# Swapping residues in a nanobody against dTDP-4-dehydrorhamnose 3,5-epimerase

The target is bacterial dTDP-4-dehydrorhamnose 3,5-epimerase: MQSLDKNQIFESVRTDLFVQNYQKPEQIEGVKIVQFKQFTGEDGTFEDMIRLDDTGHLQLFPDFQLKQINRSKVLAGTVKAWHIHFNQEDLWYVPPEDHMILGLWDTRENSTTKDVKMRVVMGAGMSQWVYVPRGVAHGVVNVNNKTGTIIYLVNQQYDINQPDEYRLSWDKAGKDFWEIKKG

The starting nanobody, numbered sequentially: QVQLQESGGGLVQPGGSLRLSCSASGSVSDILVMGWYRQALGKQRELVANILKNGDTYYIDSVKGRFTISRDNAKNMVYLQMNSLKPEDTAVYFCNALAAGGGGEGGYEDYWGQGTQVTVSS

Predicted complex (target, then binder):
């Protein structure tokens, strides 16, 4: 079996070679990611996204008290960030046919992961829920060339008199945070 | 389809320990959640603990610190180590799995064992 010696790559290229590092990124305390299967047949696909047990609690997230289900559309190339809730917790889902990056930023003063940021690829052929604790800032960028969908579950209903929806400027974590990584 | 078989129940004194085991067999393609429910005489069945394929766990408050759930994905096994048992823990314990079978139909289904009795009495 023949193979190349590294010296058979000319020097200006050889010196910049690197091996890709697939180490796990740092995780924000309390963020949970649960992946589940999409089932494909001749007539399309099926997802068993989330189930309630006999007492009405979510089987995958039994502590999550579901109060409201939301759908949001995100135009191609659009950033929607940053959102913070003081009491509300979120479960986020992006359909597998869409392609978004969920940004998470731990702004909690007393967290062991204070100021940690995460980027989570959502959709892109995957079916998953991401649990976002209260006090974790979150947002998305739609990296596809078509409008995408977010479905998210919340444990509090919207209250117009005391809204639990606070914002930071989209670029507060740096303008480059939402850029697509060059691979 | 998927078959669940529990073991490890019995009679124990207050403060004692038991270890429940449950095996999943049959045509299994994926087991997303395994867990334990219990039903005391005259009461509705309640979740005790579960463990997801990724290792995430949940416990009801009354068992936190006393019970430990663990899972062996390669063997399709789930275990419940029950320490510091109290009379209030007396119930039939049911193994549950949210699983996809290897048959012709897609989707997850809930599967249940037949239950194992745990009695905590002096």
């Amino acid at each position: 079996m023949q193979s190349l010696d590294k010296n058979q790559i000319f020097e200006s290229v050889r010196t910049d070679l690197f091996v890709q590092n697939y180490q796990k990124p740092e995780q924000i305390e309390g963020v949970k990611i649960v992946q589940f299967k999409q089932f494909t047949g001749e007539d399309g696909t099926f997802e068993d996204m989330i189930r309630l047990d006999d007492t009405g609690h979510l089987q995958l997230f039994p502590d999550f008290q579901l109060k409201q289900i939301n759908r949001s559309k995100v135009l191609a190339g659009t950033v929607k960030a940053w959102h913070i809730h003081f009491n509300q917790e979120d479960l986020w889902y992006v359909p597998p046919e869409d392609h978004m990056i969920l940004g998470l930023w731990d702004t909690r003063e007393n967290s062991t992961t204070k100021d940690v940021k995460m980027r989570v690829v959502m959709g892109a052929g995957m079916s998953q829920w991401v649990y976002v604790p209260r006090g974790v800032a979150h947002g998305v960028v739609n990296v596809n060339n078509k409008t995408g969908t977010i479905i998210y579950l919340v444990n509090q209903q919207y209250d117009i008199n005391q809204p639990d929806e606070y914002r930071l400027s989209w670029d507060k974590a740096g303008k480059d945070f939402w850029e697509i990584k060059k691979g | 389809q998927v078959q669940l078989q529990e073991s490890g129940g019995g009679l124990v004194q207050p403060g004692g320990s038991l270890r429940l085991s449950c095996s999943a067999s049959g045509s299994v393609s994926d087991i997303l959640v395994m867990g334990w429910y219990r039903q005391a005489l005259g009461k509705q069945r309640e979740l005790v603990a579960n463990i997801l394929k990724n290792g995430d766990t949940y416990y009801i408050d009354s068992v936190k610190g006393r019970f430990t759930i663990s899972r062996d994905n390669a063997k399709n096994m789930v275990y419940l180590q029950m320490n510091s048992l109290k009379p209030e823990d007396t119930a039939v314990y049911f193994c549950n799995a949210l699983a996809a079978g290897g048959g012709g139909e897609g989707g997850y289904e809930d599967y249940w064992g037949q239950g194992t009795q745990v009695t905590v009495s002096s």

All structures and binding outcomes here are computed predictions, with no measurements behind them.

## Design 1: glycine in place of Leu98, phenylalanine in place of Tyr108

In the binder's CDR3 loop, Leu98 rests on target Arg51 and Gln59. Tyr108 lies against target Phe36, Lys37, Phe39 and Asp48, hydrogen-bonding to Lys37's backbone and, through its own backbone, to Arg51. What does trimming both do?

Result: Predicted affinity decreases sharply, and no reliable binding geometry emerges. Losing leucine's bulk, tyrosine's hydroxyl or both could be responsible.

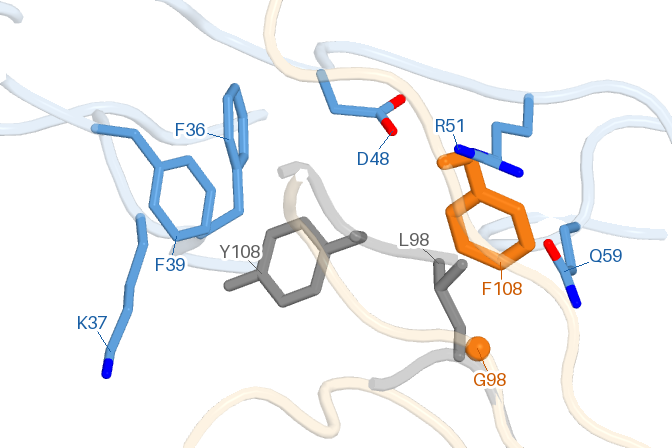
Phenylalanine in place of Tyr108 and glycine in place of Leu98, overlaid on the earlier pose near target Lys37 and Arg51, with old side chains gray, new ones orange and target residues blue. The close-ups each come from a single predicted structure, whose polar contacts are dashed; a bond that most other predictions lack is treated as absent in the text.

## Design 2: isoleucine in place of both Gly106 and Tyr108

Gly106 grazes target Phe39, which Tyr108 also touches. How do two branched hydrocarbons fare here?

Result: Computed binding goes far down, with no dependable placement. Isoleucine lacks tyrosine's ring and hydroxyl, and may also restrict the glycine-rich loop.

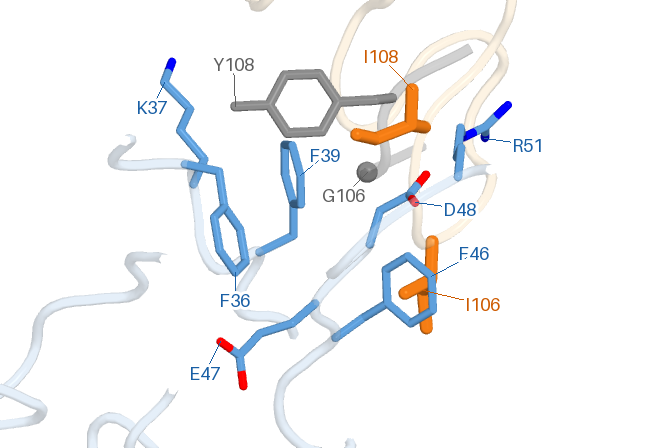
Isoleucines at 106 and 108, overlaid on the earlier pose near target Phe36, Phe39 and Phe46.

## Design 3: methionine in place of Tyr108, asparagine in place of Asp110

CDR3's Asp110 forms a salt bridge with target Arg51 and hydrogen-bonds to target Gln59. What if its charge goes, along with Tyr108's ring?

Result: This is expected to be a weaker binder. Its position is uncertain, so contacts cannot apportion the loss.

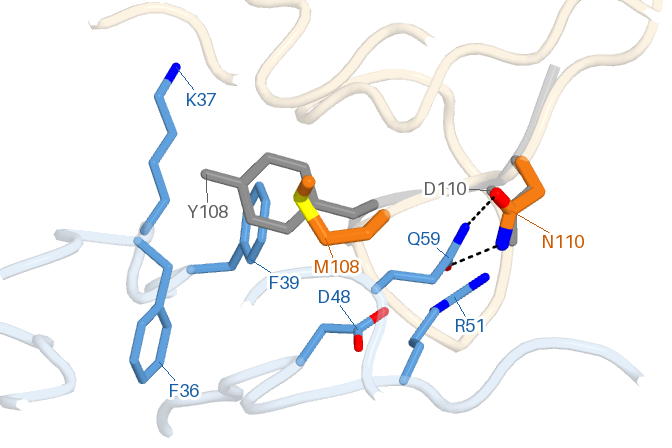
Methionine at 108 and asparagine at 110, with target Lys37, Arg51 and Gln59.

## Design 4: asparagine in place of Asp30

Asp30, in CDR1, leans on target Lys37. How does a neutral residue of similar size compare?

Result: The swap is predicted to diminish binding. Asn30 only brushes Lys37. Hydrogen bonds from Ser29 to target Lys37 and Asn96 to target Gln59 disappear, though Tyr108's backbone gains one to target Asp48. The negative charge probably helps hold the lysine.

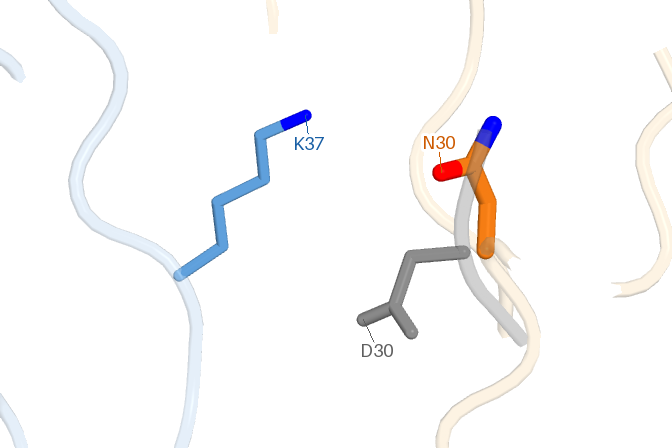
Asparagine in place of Asp30, beside target Lys37.

## Design 5: proline in place of both Asn54 and Asp110, glutamine in place of Tyr108

CDR2's Asn54 hydrogen-bonds to the backbone of target Ile33, while Tyr108 and Asp110 engage target Arg51. What follows from changing all three?

Result: Predicted affinity decreases greatly, leaving no credible arrangement. Proline cannot supply side-chain hydrogen bonds and may distort both loops, while glutamine lacks the ring.

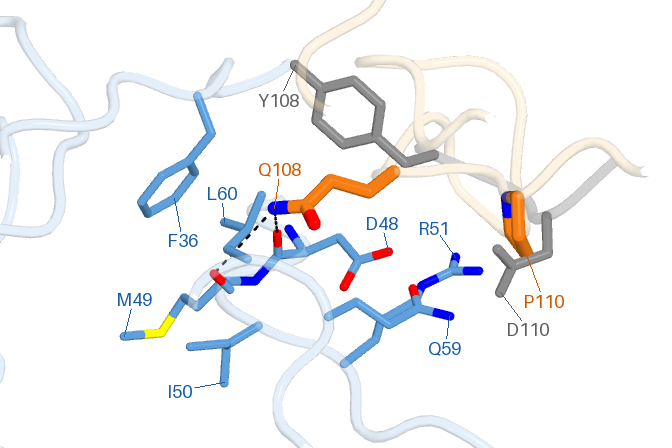
Glutamine at 108 and proline at 110, with target Asp48, Arg51 and Gln59.

## Design 6: leucine in place of Tyr58, phenylalanine in place of Leu98, serine in place of Tyr108

CDR2's Tyr58 covers target Pro62 and Asp63; Leu98 and Tyr108 both meet target Arg51. What comes of removing two rings and adding another?

Result: A much weaker binder is expected, with its placement unresolved. One new ring probably cannot replace the packing of two tyrosines elsewhere.

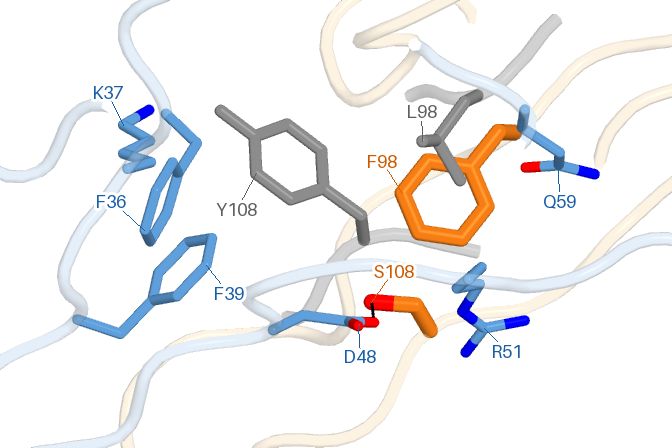
Serine at 108 and phenylalanine at 98, with target Phe36, Arg51 and Gln59.

## Design 7: tyrosine in place of Leu98

Leu98 sits against target Arg51 and Gln59. What does a larger side chain do by itself?

Result: Computed binding is essentially unchanged, and the start remains the best design so far. Tyr98 keeps both partners. Asn50 and Asn96 lose hydrogen bonds to target Gln59, while Tyr108's backbone gains one to target Asp48. There seems to be room for a ring, but no reward.

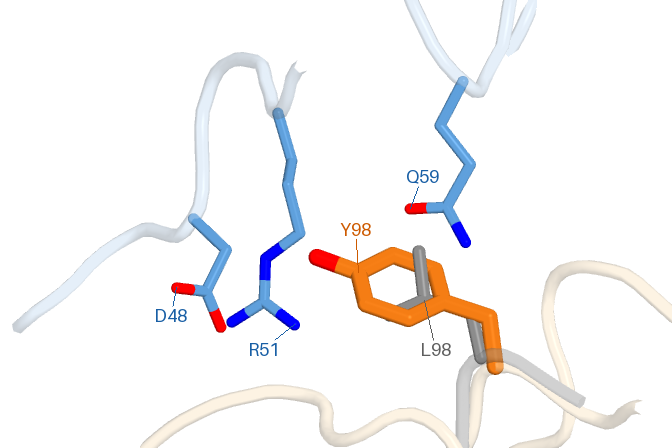
Tyrosine in place of Leu98, with target Asp48, Arg51 and Gln59.

## Design 8: leucine in place of Tyr108

Tyr108 touches two target phenylalanines, Phe36 and Phe39. How does a purely hydrophobic side chain suit them?

Result: This single swap is predicted to diminish binding severely, and no trustworthy complex forms. Hydrophobicity alone appears insufficient; tyrosine's flat ring and its hydrogen bond to target Lys37 likely matter.

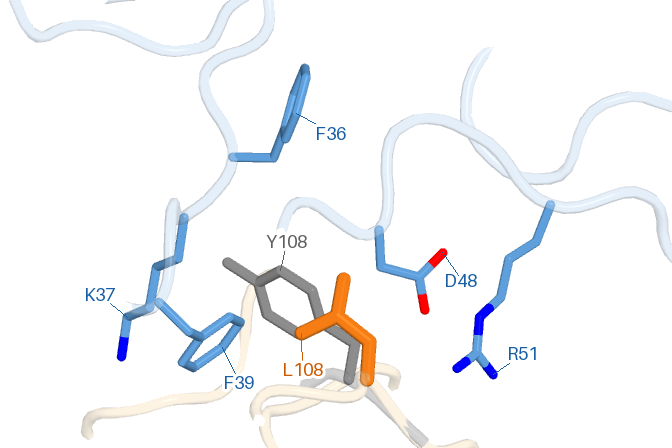
Leucine in place of Tyr108, with target Phe36, Lys37 and Phe39.

## Design 9: methionine in place of Ser29, threonine in place of Ala100, leucine in place of Tyr108

Ser29's backbone bonds to target Lys37, and CDR3's Ala100 shares target Phe39 with Tyr108. Does enlarging these small residues alter how leucine fares?

Result: Computed binding again goes far down, without a settled geometry. Leucine at 108 could account for that alone, so little is learned about the other swaps.

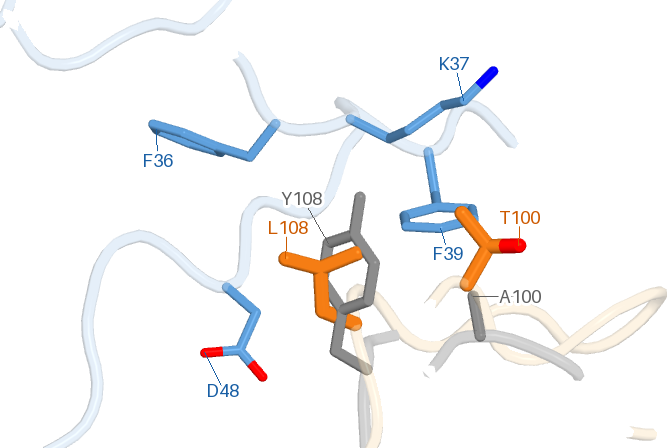
Leucine at 108 and threonine at 100, with target Lys37 and Phe39.

## Design 10: isoleucine in place of Leu52

Leu52, in CDR2, nestles against target Val34 and Leu60. What does moving its branch point do?

Result: Predicted affinity increases, making this the best design so far. Ile52 keeps both partners, while Asn54 now meets target Val34 and Asp56 meets target Lys32. Ser29 and Asn50 lose their hydrogen bonds, and framework Leu47 loses its packing against target Pro62. Branching nearer the backbone may seat CDR2 better along the target's strand.

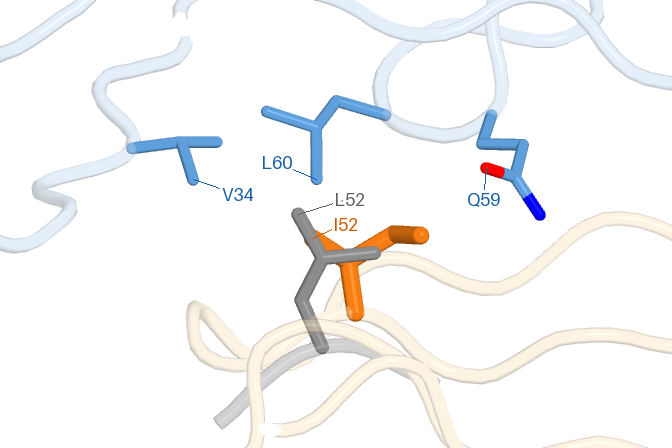
Isoleucine in place of Leu52, with target Val34 and Leu60.

## Design 11: threonine in place of Asp30, tyrosine in place of Asn50, leucine in place of Gly107

Asp30 contacts target Lys37, Asn50 skims target Gln59 and Pro62, and Gly107 skims target Phe39 and Phe46. Can added bulk build on these light contacts?

Result: This is expected to be a far weaker binder, with no convincing placement. Crowding or the lost charge at 30 could contribute.

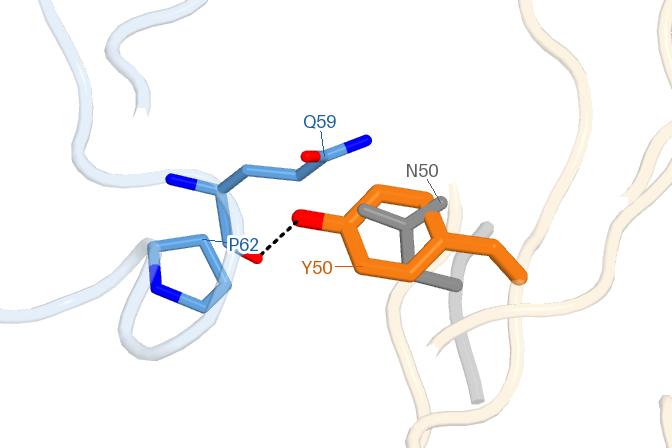
Tyrosine in place of Asn50, with target Gln59 and Pro62.

## Design 12: isoleucine in place of Lys53, asparagine in place of Asp110

CDR2's Lys53 hardly reaches target Gln35, whereas Asp110 pairs with target Arg51 and bonds to Gln59. What happens without these two charges?

Result: The pair is predicted to boost binding and joins Ile52 in the best design so far. Ile53 lightly touches target Val34 and Gln35, and Tyr108 gains packing against target Lys37. Asn110 keeps the hydrogen bond but loses the salt bridge, which seems dispensable here. Neither swap can be credited alone.

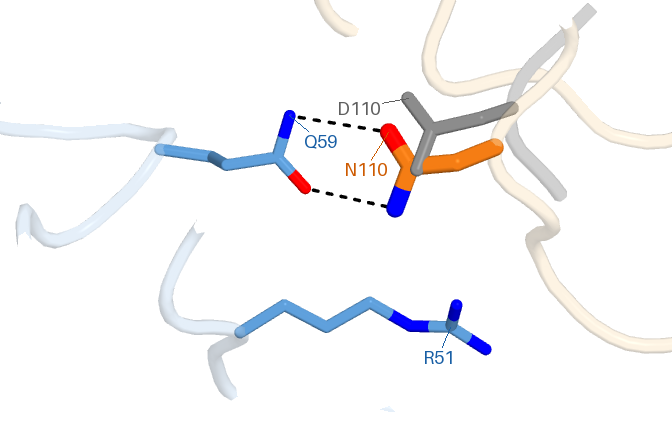
Asparagine in place of Asp110, with target Arg51 and Gln59.

## Design 13: isoleucine in place of Thr57, methionine in place of Ala100, glutamine in place of Glu109

CDR2's Thr57 has no lasting target contact, Ala100 rests on target Phe39, and Glu109 grazes target Arg51. Do these peripheral swaps matter?

Result: Computed binding goes up, and all three carry forward. Ile57 still has no steady partner, Met100 brushes target Lys37 and Gln38, and Gln109 still grazes Arg51. Positions 100 and 108 both lose their packing against target Phe39. These contacts do not explain the gain.

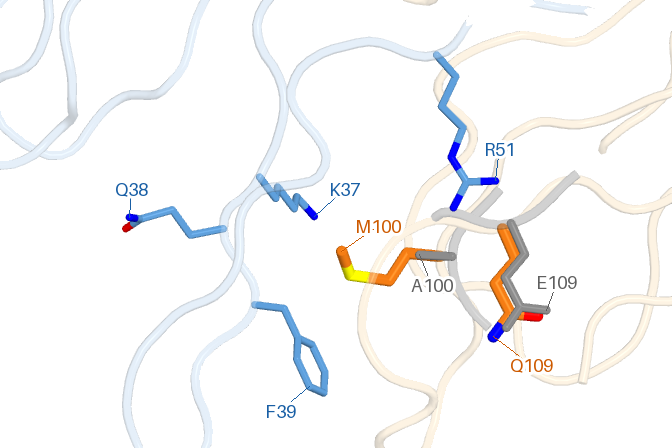
Methionine at 100 and glutamine at 109, with target Lys37, Gln38, Phe39 and Arg51.

## Design 14: phenylalanine in place of Ile53, valine in place of Tyr58, lysine in place of Tyr108

Ile53 skirts target Val34 and Gln35. Tyr58 covers target Pro62 and Asp63 and now hydrogen-bonds to Lys32, while Tyr108 adjoins target Asp48. How does the trio fare, with a positive charge near that acid?

Result: Predicted affinity decreases steeply, and the binder finds no reliable seat. Any charge attraction apparently fails to offset losing both tyrosines.

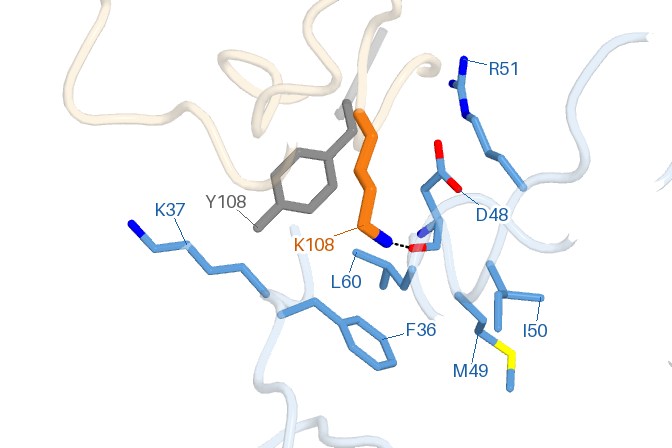
Lysine in place of Tyr108, with target Phe36, Asp48 and Arg51.

## Design 15: phenylalanine in place of Leu32, arginine in place of both Gly106 and Tyr108

CDR1's Leu32 touches target Phe36 and Leu60, Gly106 skims target Phe39 and Phe46, and Tyr108 spans target Phe36, Lys37 and Asp48. What do a ring and two arginines bring?

Result: A far weaker binder is expected, despite salt bridges from Arg106 to target Asp43 and Arg108 to target Asp48. Arg106 also lies against target Phe46, and Met100 against target Phe39. However, Phe32 loses target Leu60, and positions 30 and 108 lose target Lys37. Those losses, plus repulsion between Arg108 and target Arg51, may outweigh the gains.

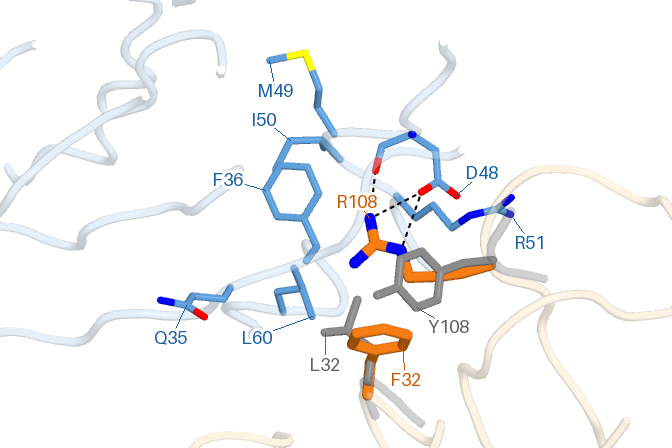
Arginine at 108 and phenylalanine at 32, with target Phe36, Asp48, Arg51 and Leu60.

## What this target wants from a binder

Design 13 is the best overall and is expected to be a much stronger binder than the start, though its modelled interface is only moderately certain. It carries Ile52, Ile53, Ile57, Met100, Gln109 and Asn110.

Its sequence: QVQLQESGGGLVQPGGSLRLSCSASGSVSDILVMGWYRQALGKQRELVANIIINGDIYYIDSVKGRFTISRDNAKNMVYLQMNSLKPEDTAVYFCNALAMGGGGEGGYQNYWGQGTQVTVSS

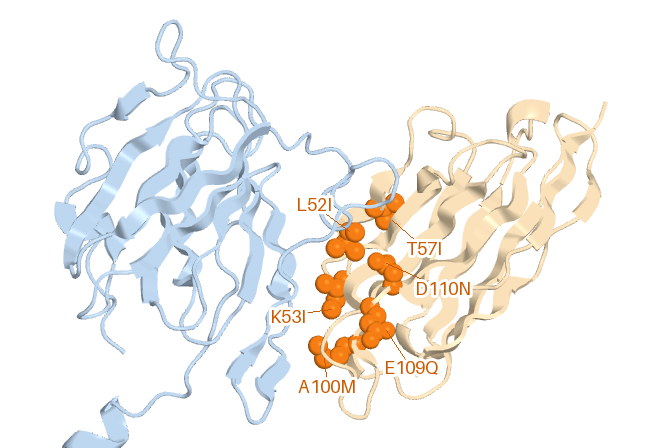
The final complex, with the target pale blue, the binder pale orange and side chains that differ from the start as orange spheres.

The predictions favor tyrosine at binder position 108, packed against target Phe36, Lys37 and Asp48 and hydrogen-bonded to Lys37's backbone. Every design replacing it fares worse, although only leucine is tested alone. They also favor isoleucine at 52 against target Val34 and Leu60, and a negative charge at 30 beside target Lys37.

Binder Leu32, Asn54 and Tyr58 supply further contacts and look worth keeping, though none is swapped alone. In the final model, framework Tyr37, Gln44 and Leu47 also reach target Asp53, Asp54 and Pro62, respectively. Position 110 can bond to target Gln59 without a charge, and 98 accepts leucine or tyrosine.

Above all, the predictions argue against neutralizing Asp30 or giving up Tyr108, even in exchange for new salt bridges.